Our target is the acetolactate synthase small subunit: MRRMLTAKLQNRSGVLNRFTGVLSRRQVNIESISVGATEDPNVSRITIIIDVASHDEVEQIIKQLNRQIDVIRIRDITDKPHLEREVILVKMSAPAEKRAEILAIIQPFRATVVDVAPSSITIQMTGNAEKSEALLRVIRPYGIRNIARTGATGFTRD

We start from this minibinder of 65 residues: SYPAASFALQSLLAKGKVSKKEYLSRLKKIFINYGGMTEKEAEEAVRFYRENIEDLLEFAKKVYQ

Co-folded model of the target and the binder:
Amino acid sequence: MRRMLTAKLQNRSGVLNRFTGVLSRRQVNIESISVGATEDPNVSRITIIIDVASHDEVEQIIKQLNRQIDVIRIRDITDKPHLEREVILVKMSAPAEKRAEILAIIQPFRATVVDVAPSSITIQMTGNAEKSEALLRVIRPYGIRNIARTGATGFTRD
Amino acid sequence: SYPAASFALQSLLAKGKVSKKEYLSRLKKIFINYGGMTEKEAEEAVRFYRENIEDLLEFAKKVYQ
Repeated sequence: MRRMLTAKLQNRSGVLNRFTGVLSRRQVNIESISVGATEDPNVSRITIIIDVASHDEVEQIIKQLNRQIDVIRIRDITDKPHLEREVILVKMSAPAEKRAEILAIIQPFRATVVDVAPSSITIQMTGNAEKSEALLRVIRPYGIRNIARTGATGFTRD
Repeated sequence: SYPAASFALQSLLAKGKVSKKEYLSRLKKIFINYGGMTEKEAEEAVRFYRENIEDLLEFAKKVYQ
């Protein structure tokens, strides 16, 4: 089952290695990791999406992560009201004669062109996983050359 | 082919030869027949086109007219 965990971590050397080491030793399938600064310069926020067999497994992971001195707070937000956003960059085949139709096809996803080359374009989109996958399906027949994804950032709603 | 079918359909929409509803219905078939999508996947993709159909039409008119 897919679980979205969020945590605040102290900005100290080795914190991320120790944090992810728990997951590595448990052989947890990690789908994505996104980490960045917060409004507190001493604190970073991590969003991690894992695939686990049971609720008991995710509870044990959270308990073990909570014991680390640099982990301020960790939560499973999967079943809570939350926002989810990622940035995706996609390089795709786009010979000049097909570019107008490609622009029309990607427009409903509010994707933008960030680079143009003789036989390819690179597009950017911000959205949740559902929107990203739908965009990828629509452009797949043109030929996807390369994808870079930030991984999702998760944020609870009030 | 998928590029040719998509190009022709957008041109028909821009020229007023097909309605917005007919455009979306035919686009779904193109996604299934040429895009390799399931019925559910195609419906999800078409939803984004339906939600933004006015902006798409404005763009298509600039390109095809």

The site on the target is mostly helical. I105, P108, F109, A134, V138, P141 and Y142 offer a largely nonpolar surface, accompanied by charged residues such as E101, E130 and R137. The binder meets it mainly with its third helix, helped by the other two helices and a loop.

All the structures here are computed, and every change in binding is a prediction rather than a measurement. We compare each mutant with the working design, meaning the best one so far.

## E41Y

We begin in helix 3 with E41Y, which is predicted to diminish binding greatly. The binder's glutamate lies against target R137 and forms a salt bridge with it. Tyrosine has no charge to offer the arginine, which may be why this mutant finds no reliable binding position. We keep the starting design.

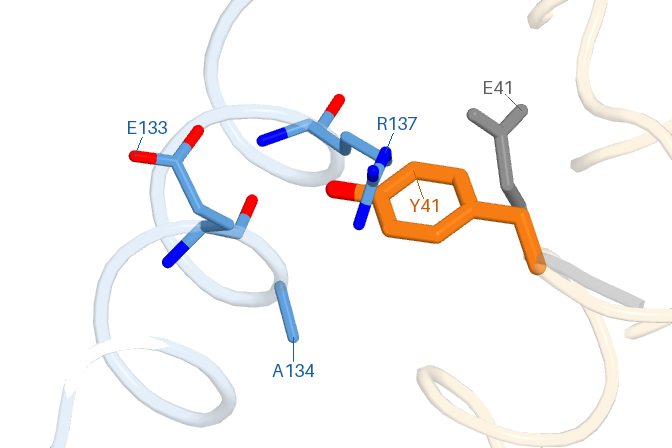
E41Y laid onto the earlier pose, with the old side chain gray, the new one orange, and target E133, A134 and R137 blue. Dashes in these pictures mark polar contacts in a single prediction; the description keeps to bonds found in a majority of the models.

## F48E

For F48E, the predicted effect is strongly negative. From helix 3, the phenylalanine ring rests against target F109, K131 and A134. The mutant cannot be placed with confidence, probably because glutamate gives up that packing and brings a charge into largely nonpolar surroundings.

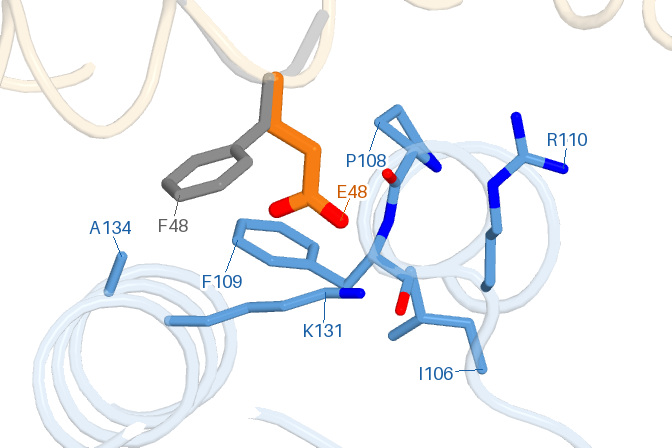
F48E laid onto the earlier pose, beside target P108, F109, K131 and A134.

## G36E

Moving to a binder loop, G36E makes the modelled interaction weaker. G36 has no consistent contact with the target, and the mutant's placement is uncertain, so contacts don't explain this. Perhaps the loop needs a backbone shape that glycine adopts easily.

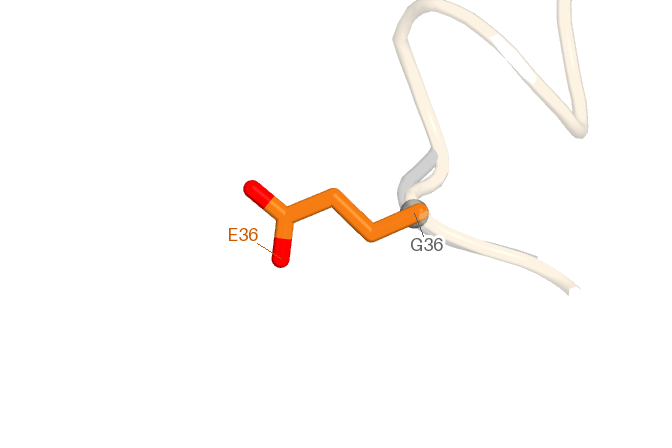
G36E laid onto the earlier pose, with no target residue close enough to draw.

## A45K

A45K, in helix 3, is predicted to be very damaging. The alanine only grazes target V138, yet with lysine no convincing complex emerges. A small residue can matter because it fits, and there may be too little room here for a long, charged one.

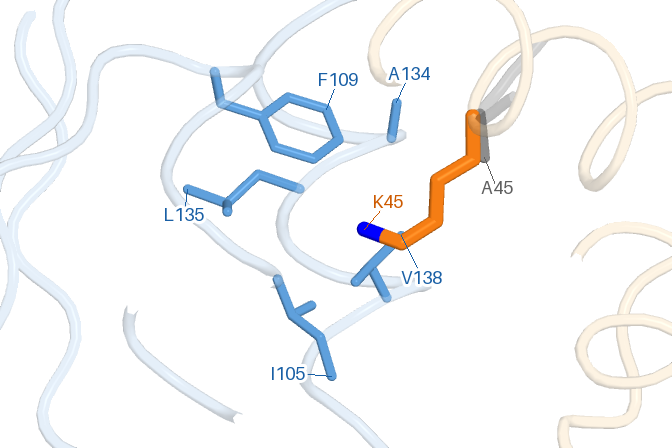
A45K laid onto the earlier pose, near target F109, A134 and V138.

## Y49N

With Y49N, the modelled interaction gets much weaker. This helix 3 tyrosine does two jobs: it hydrogen bonds to the backbone of target I105, and it presses against I105, P108 and F109. Asparagine can form hydrogen bonds too, but presumably lacks the reach and the broad ring surface. The mutant has no dependable pose.

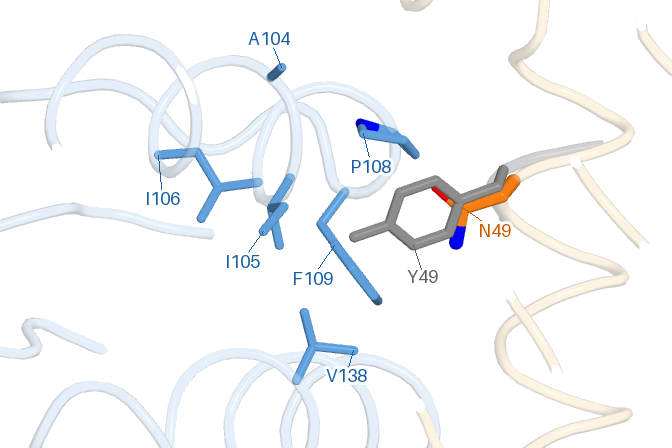
Y49N laid onto the earlier pose, with target I105, P108 and F109.

## N52I and L56T

Together, N52I and L56T are predicted to diminish binding sharply. Both sit in helix 3, where N52 touches target P108 and hydrogen bonds to its backbone, while L56 leans on target A104. Isoleucine's side chain cannot make that bond, but this pair, which docks only uncertainly, doesn't tell us how to divide the blame.

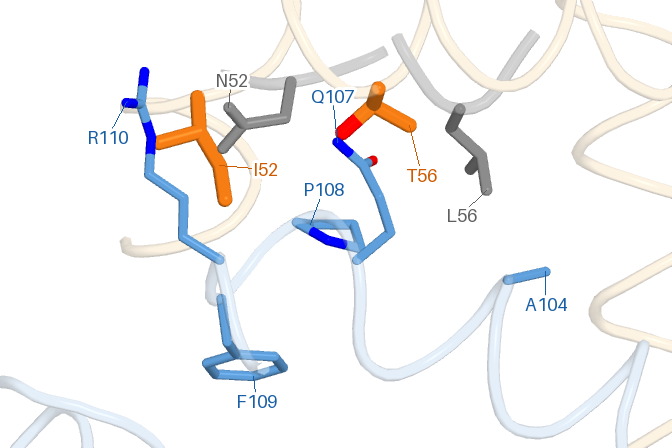
N52I and L56T with target A104, Q107, P108 and R110.

## Y2W

Over in helix 1, Y2W is predicted to be tolerated, leaving binding about the same. Tyrosine contacts target P141 and hydrogen bonds to the backbone of V138. Tryptophan spreads across target I105, P141 and Y142 and bonds to Y142 instead, while binder D55 loses a backbone hydrogen bond with target Q107. Gains and losses seem to cancel, and we stay with tyrosine.

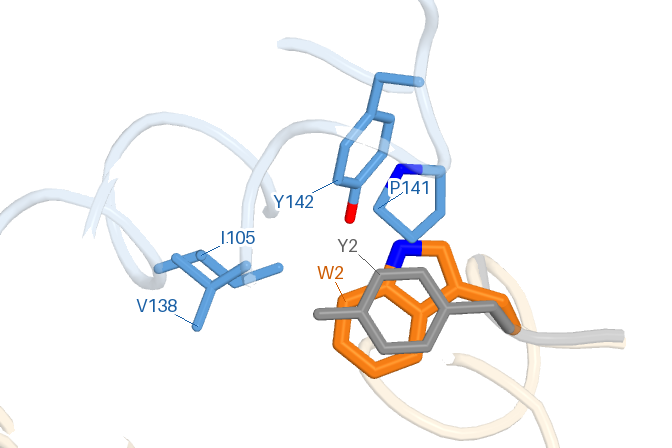
Y2W with target I105, V138, P141 and Y142.

## F48I and N52L

The predicted effect of F48I with N52L is negative. The pair removes both the binder's ring next to target F109 and its amide that bonds to target P108, and the model no longer settles on a placement. Hydrophobic character alone appears insufficient at one or both positions.

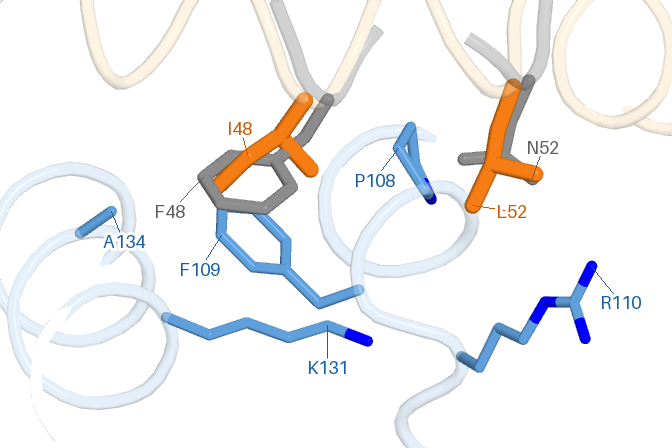
F48I and N52L with target P108, F109, K131 and A134.

## N52I

On its own, N52I is predicted to be severely damaging. No trustworthy pose remains, plausibly because the hydrogen bond to the backbone of target P108 is no longer possible. This substitution could account for the earlier result with L56T, so the threonine's own effect stays unknown.

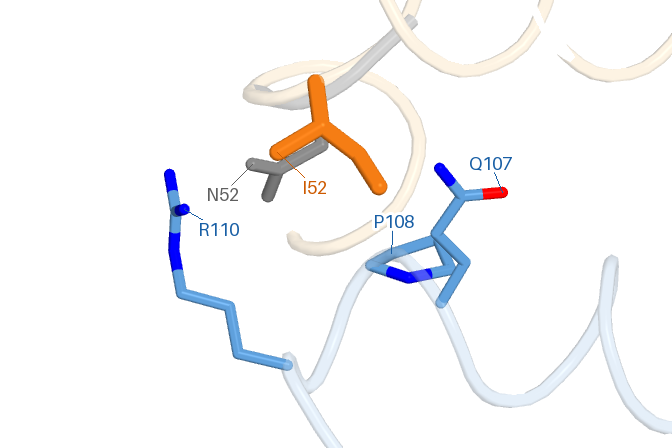
N52I laid onto the earlier pose, beside target Q107, P108 and R110.

## L56N

L56N is predicted to boost binding greatly. Where leucine meets target A104, asparagine meets P108. Elsewhere, binder D55 trades its backbone hydrogen bond with target Q107 for a salt bridge with R110, and binder Y2 and V63 reach target I105 and A100, respectively. Such scattered changes suggest that the whole binder seats itself a little differently. This mutant becomes the working design.

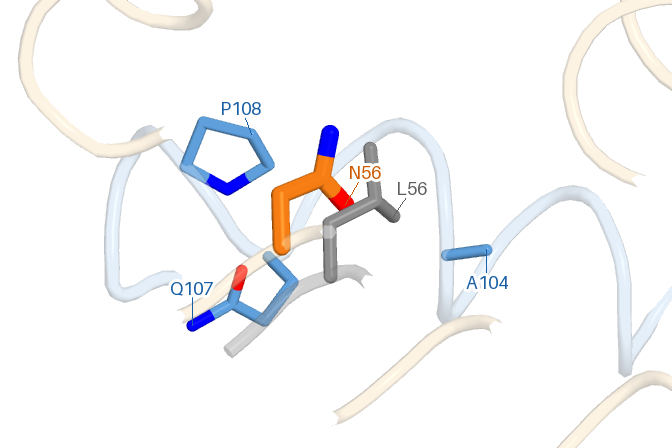
L56N with target A104, Q107 and P108.

## F48Y

When we add F48Y, the modelled interaction gets far weaker. Tyrosine brings just one hydroxyl to the ring that sits against target F109, K131 and A134, yet the binder's position becomes doubtful. The likely reading is a snug spot with no room or partner for that polar group.

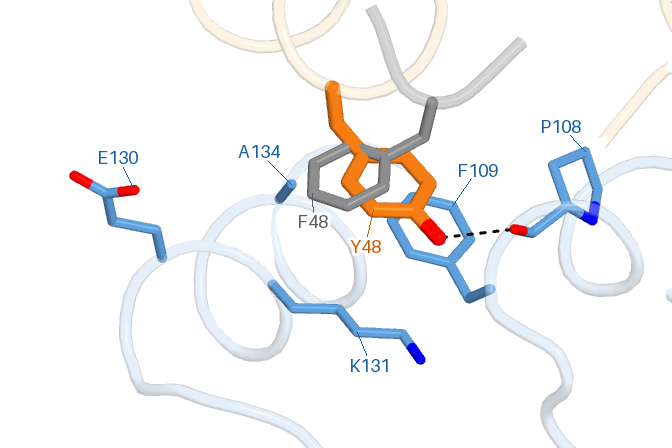
F48Y with target F109, E130, K131 and A134.

## F7A and F59A

Combining F7A in helix 1 with F59A in helix 3 is predicted to be advantageous. Residue 7 now only brushes target E101, and residue 59 lets go of target L103 while keeping A104 and Q107. Binder N56 gains a backbone hydrogen bond with target Q107, although binder Y2 leaves I105. Removing bulk may let the helices settle, but we can't credit either alanine separately. Both join N56 in the working design.

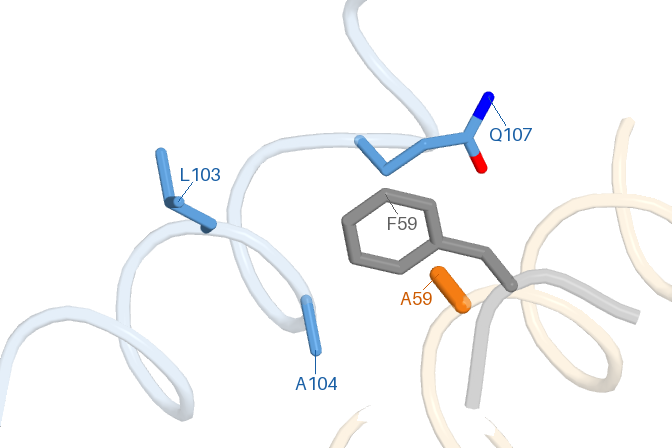
F59A with target L103, A104 and Q107.

## Y2G and R47L

Y2G paired with R47L has a strongly negative predicted effect. In the working design, Y2 bonds to the backbone of target V138 and lies against P141 and Y142, while R47 in helix 3 forms a salt bridge with target E130. Glycine removes the ring and leucine the charge. Either loss, or both, could explain why no credible complex is found.

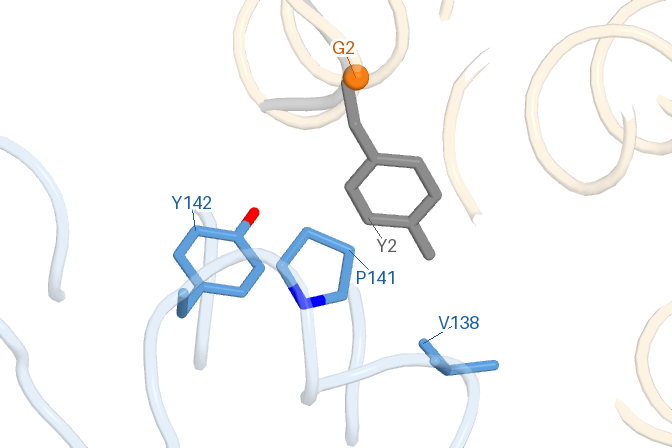
Y2G with target V138, P141 and Y142.

## S6M

With S6M in helix 1, the modelled interaction gets much stronger. Serine scarcely reaches target I105 and Y142, whereas methionine settles against I105, and binder V63 picks up a contact with target E101. The longer, flexible, nonpolar side chain probably fills space that serine leaves empty. We carry M6 forward.

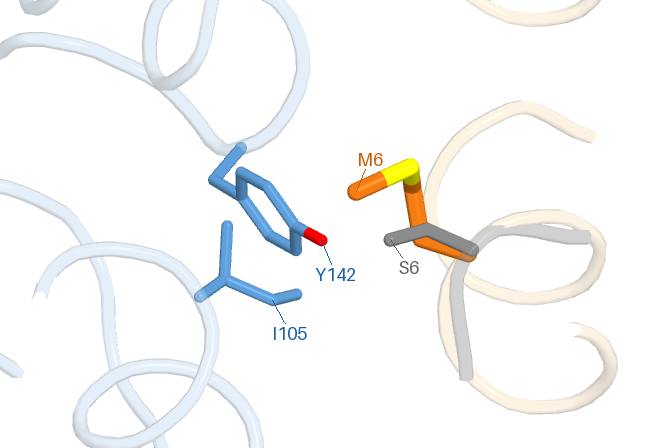
S6M with target I105 and Y142.

## Y2W and A59L

Y2W together with A59L is predicted to diminish binding substantially. Tryptophan again bonds to target Y142 in place of the V138 backbone, and leucine touches target A104 and Q107 as alanine does. Binder F48 gains target P108, but binder E44 loses a salt bridge with R137, and binder V63 parts from E101. Since Y2W alone is neutral in the starting design, bulk at 59 is a reasonable suspect, though the changed background leaves that unproven. We keep neither.

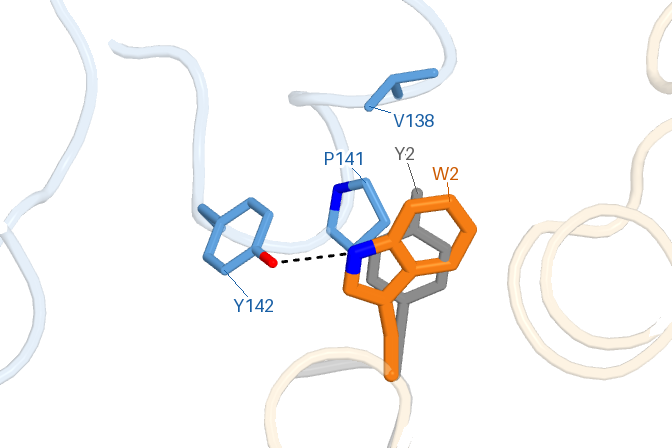
Y2W with target V138, P141 and Y142.

## E44N and A60L

E44N and A60L, both in helix 3, leave predicted binding essentially unchanged. Residue 44 swaps its salt bridge with target R137 for a hydrogen bond to the backbone of E130, and L60 makes fuller contact with target A104. Binder N56 adds hydrogen bonds to target A104 and Q107, but binder E41 comes near the like charge of E133, and binder V63 loses E101. These changes apparently balance, and the working design stands.

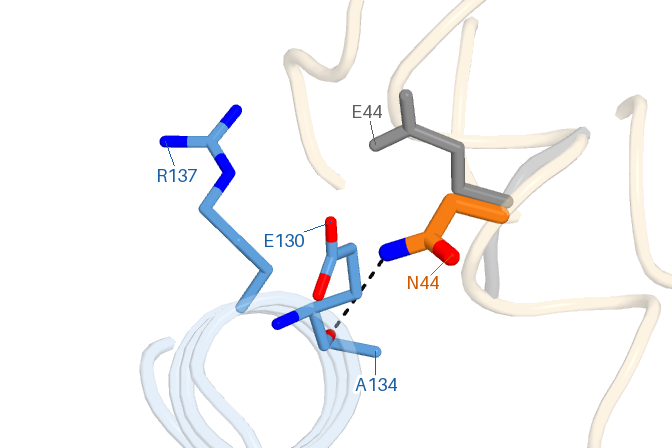
E44N with target E130, A134 and R137.

## A45Y

For A45Y, the predicted effect is negative. Alanine lightly touches target F109, A134 and V138. Tyrosine presses on A134 and R137, but that arginine loses its packing with binder E41 and its salt bridge with binder E44. As with lysine, a large side chain seems to crowd this position, so we retain alanine.

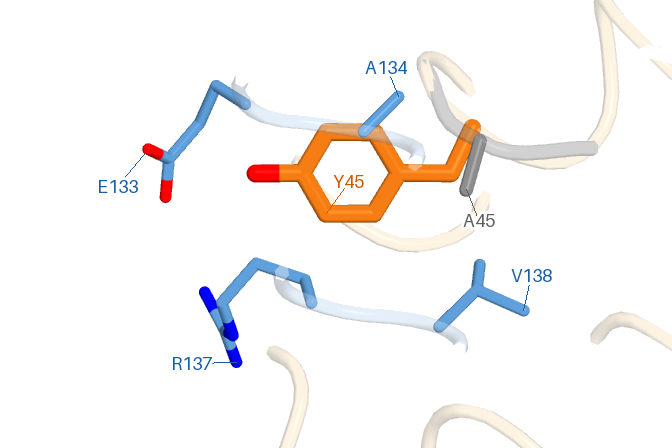
A45Y with target E133, A134, R137 and V138.

## The design and its target

The best design overall carries S6M, F7A, L56N and F59A. It has a confidently modelled interface and is predicted to bind far better than the start: SYPAAMAALQSLLAKGKVSKKEYLSRLKKIFINYGGMTEKEAEEAVRFYRENIEDNLEAAKKVYQ

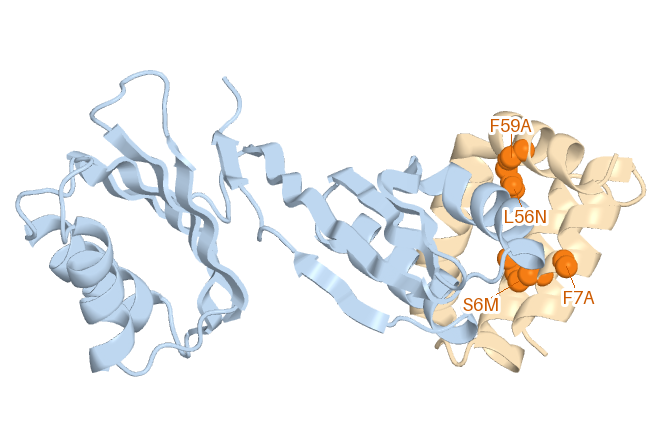
The final complex, with the target pale blue, the binder pale orange and side chains that differ from the start as orange spheres.

So what does this target want? The predictions favor a core on the binder's third helix: phenylalanine at 48 against target F109 and A134, with tyrosine at 49 and asparagine at 52 bonding to the target backbone at I105 and P108. They also favor glutamate at 41 opposite target R137. Binder E44, R47 and D55 supply further salt bridges, though none is tested alone.

Around that core, the models prefer asparagine at 56 beside target P108, methionine at 6 against target I105, and alanines at 7 and 59, judged as a pair. An aromatic residue at 2 appears to suit target P141 and Y142.

The predictions argue against large side chains at 45, glutamate in place of the loop glycine at 36, nonpolar replacements at 52, and even an added hydroxyl at 48. They favor filling open nonpolar space while keeping tight positions small and preserving the core's hydrogen bonds.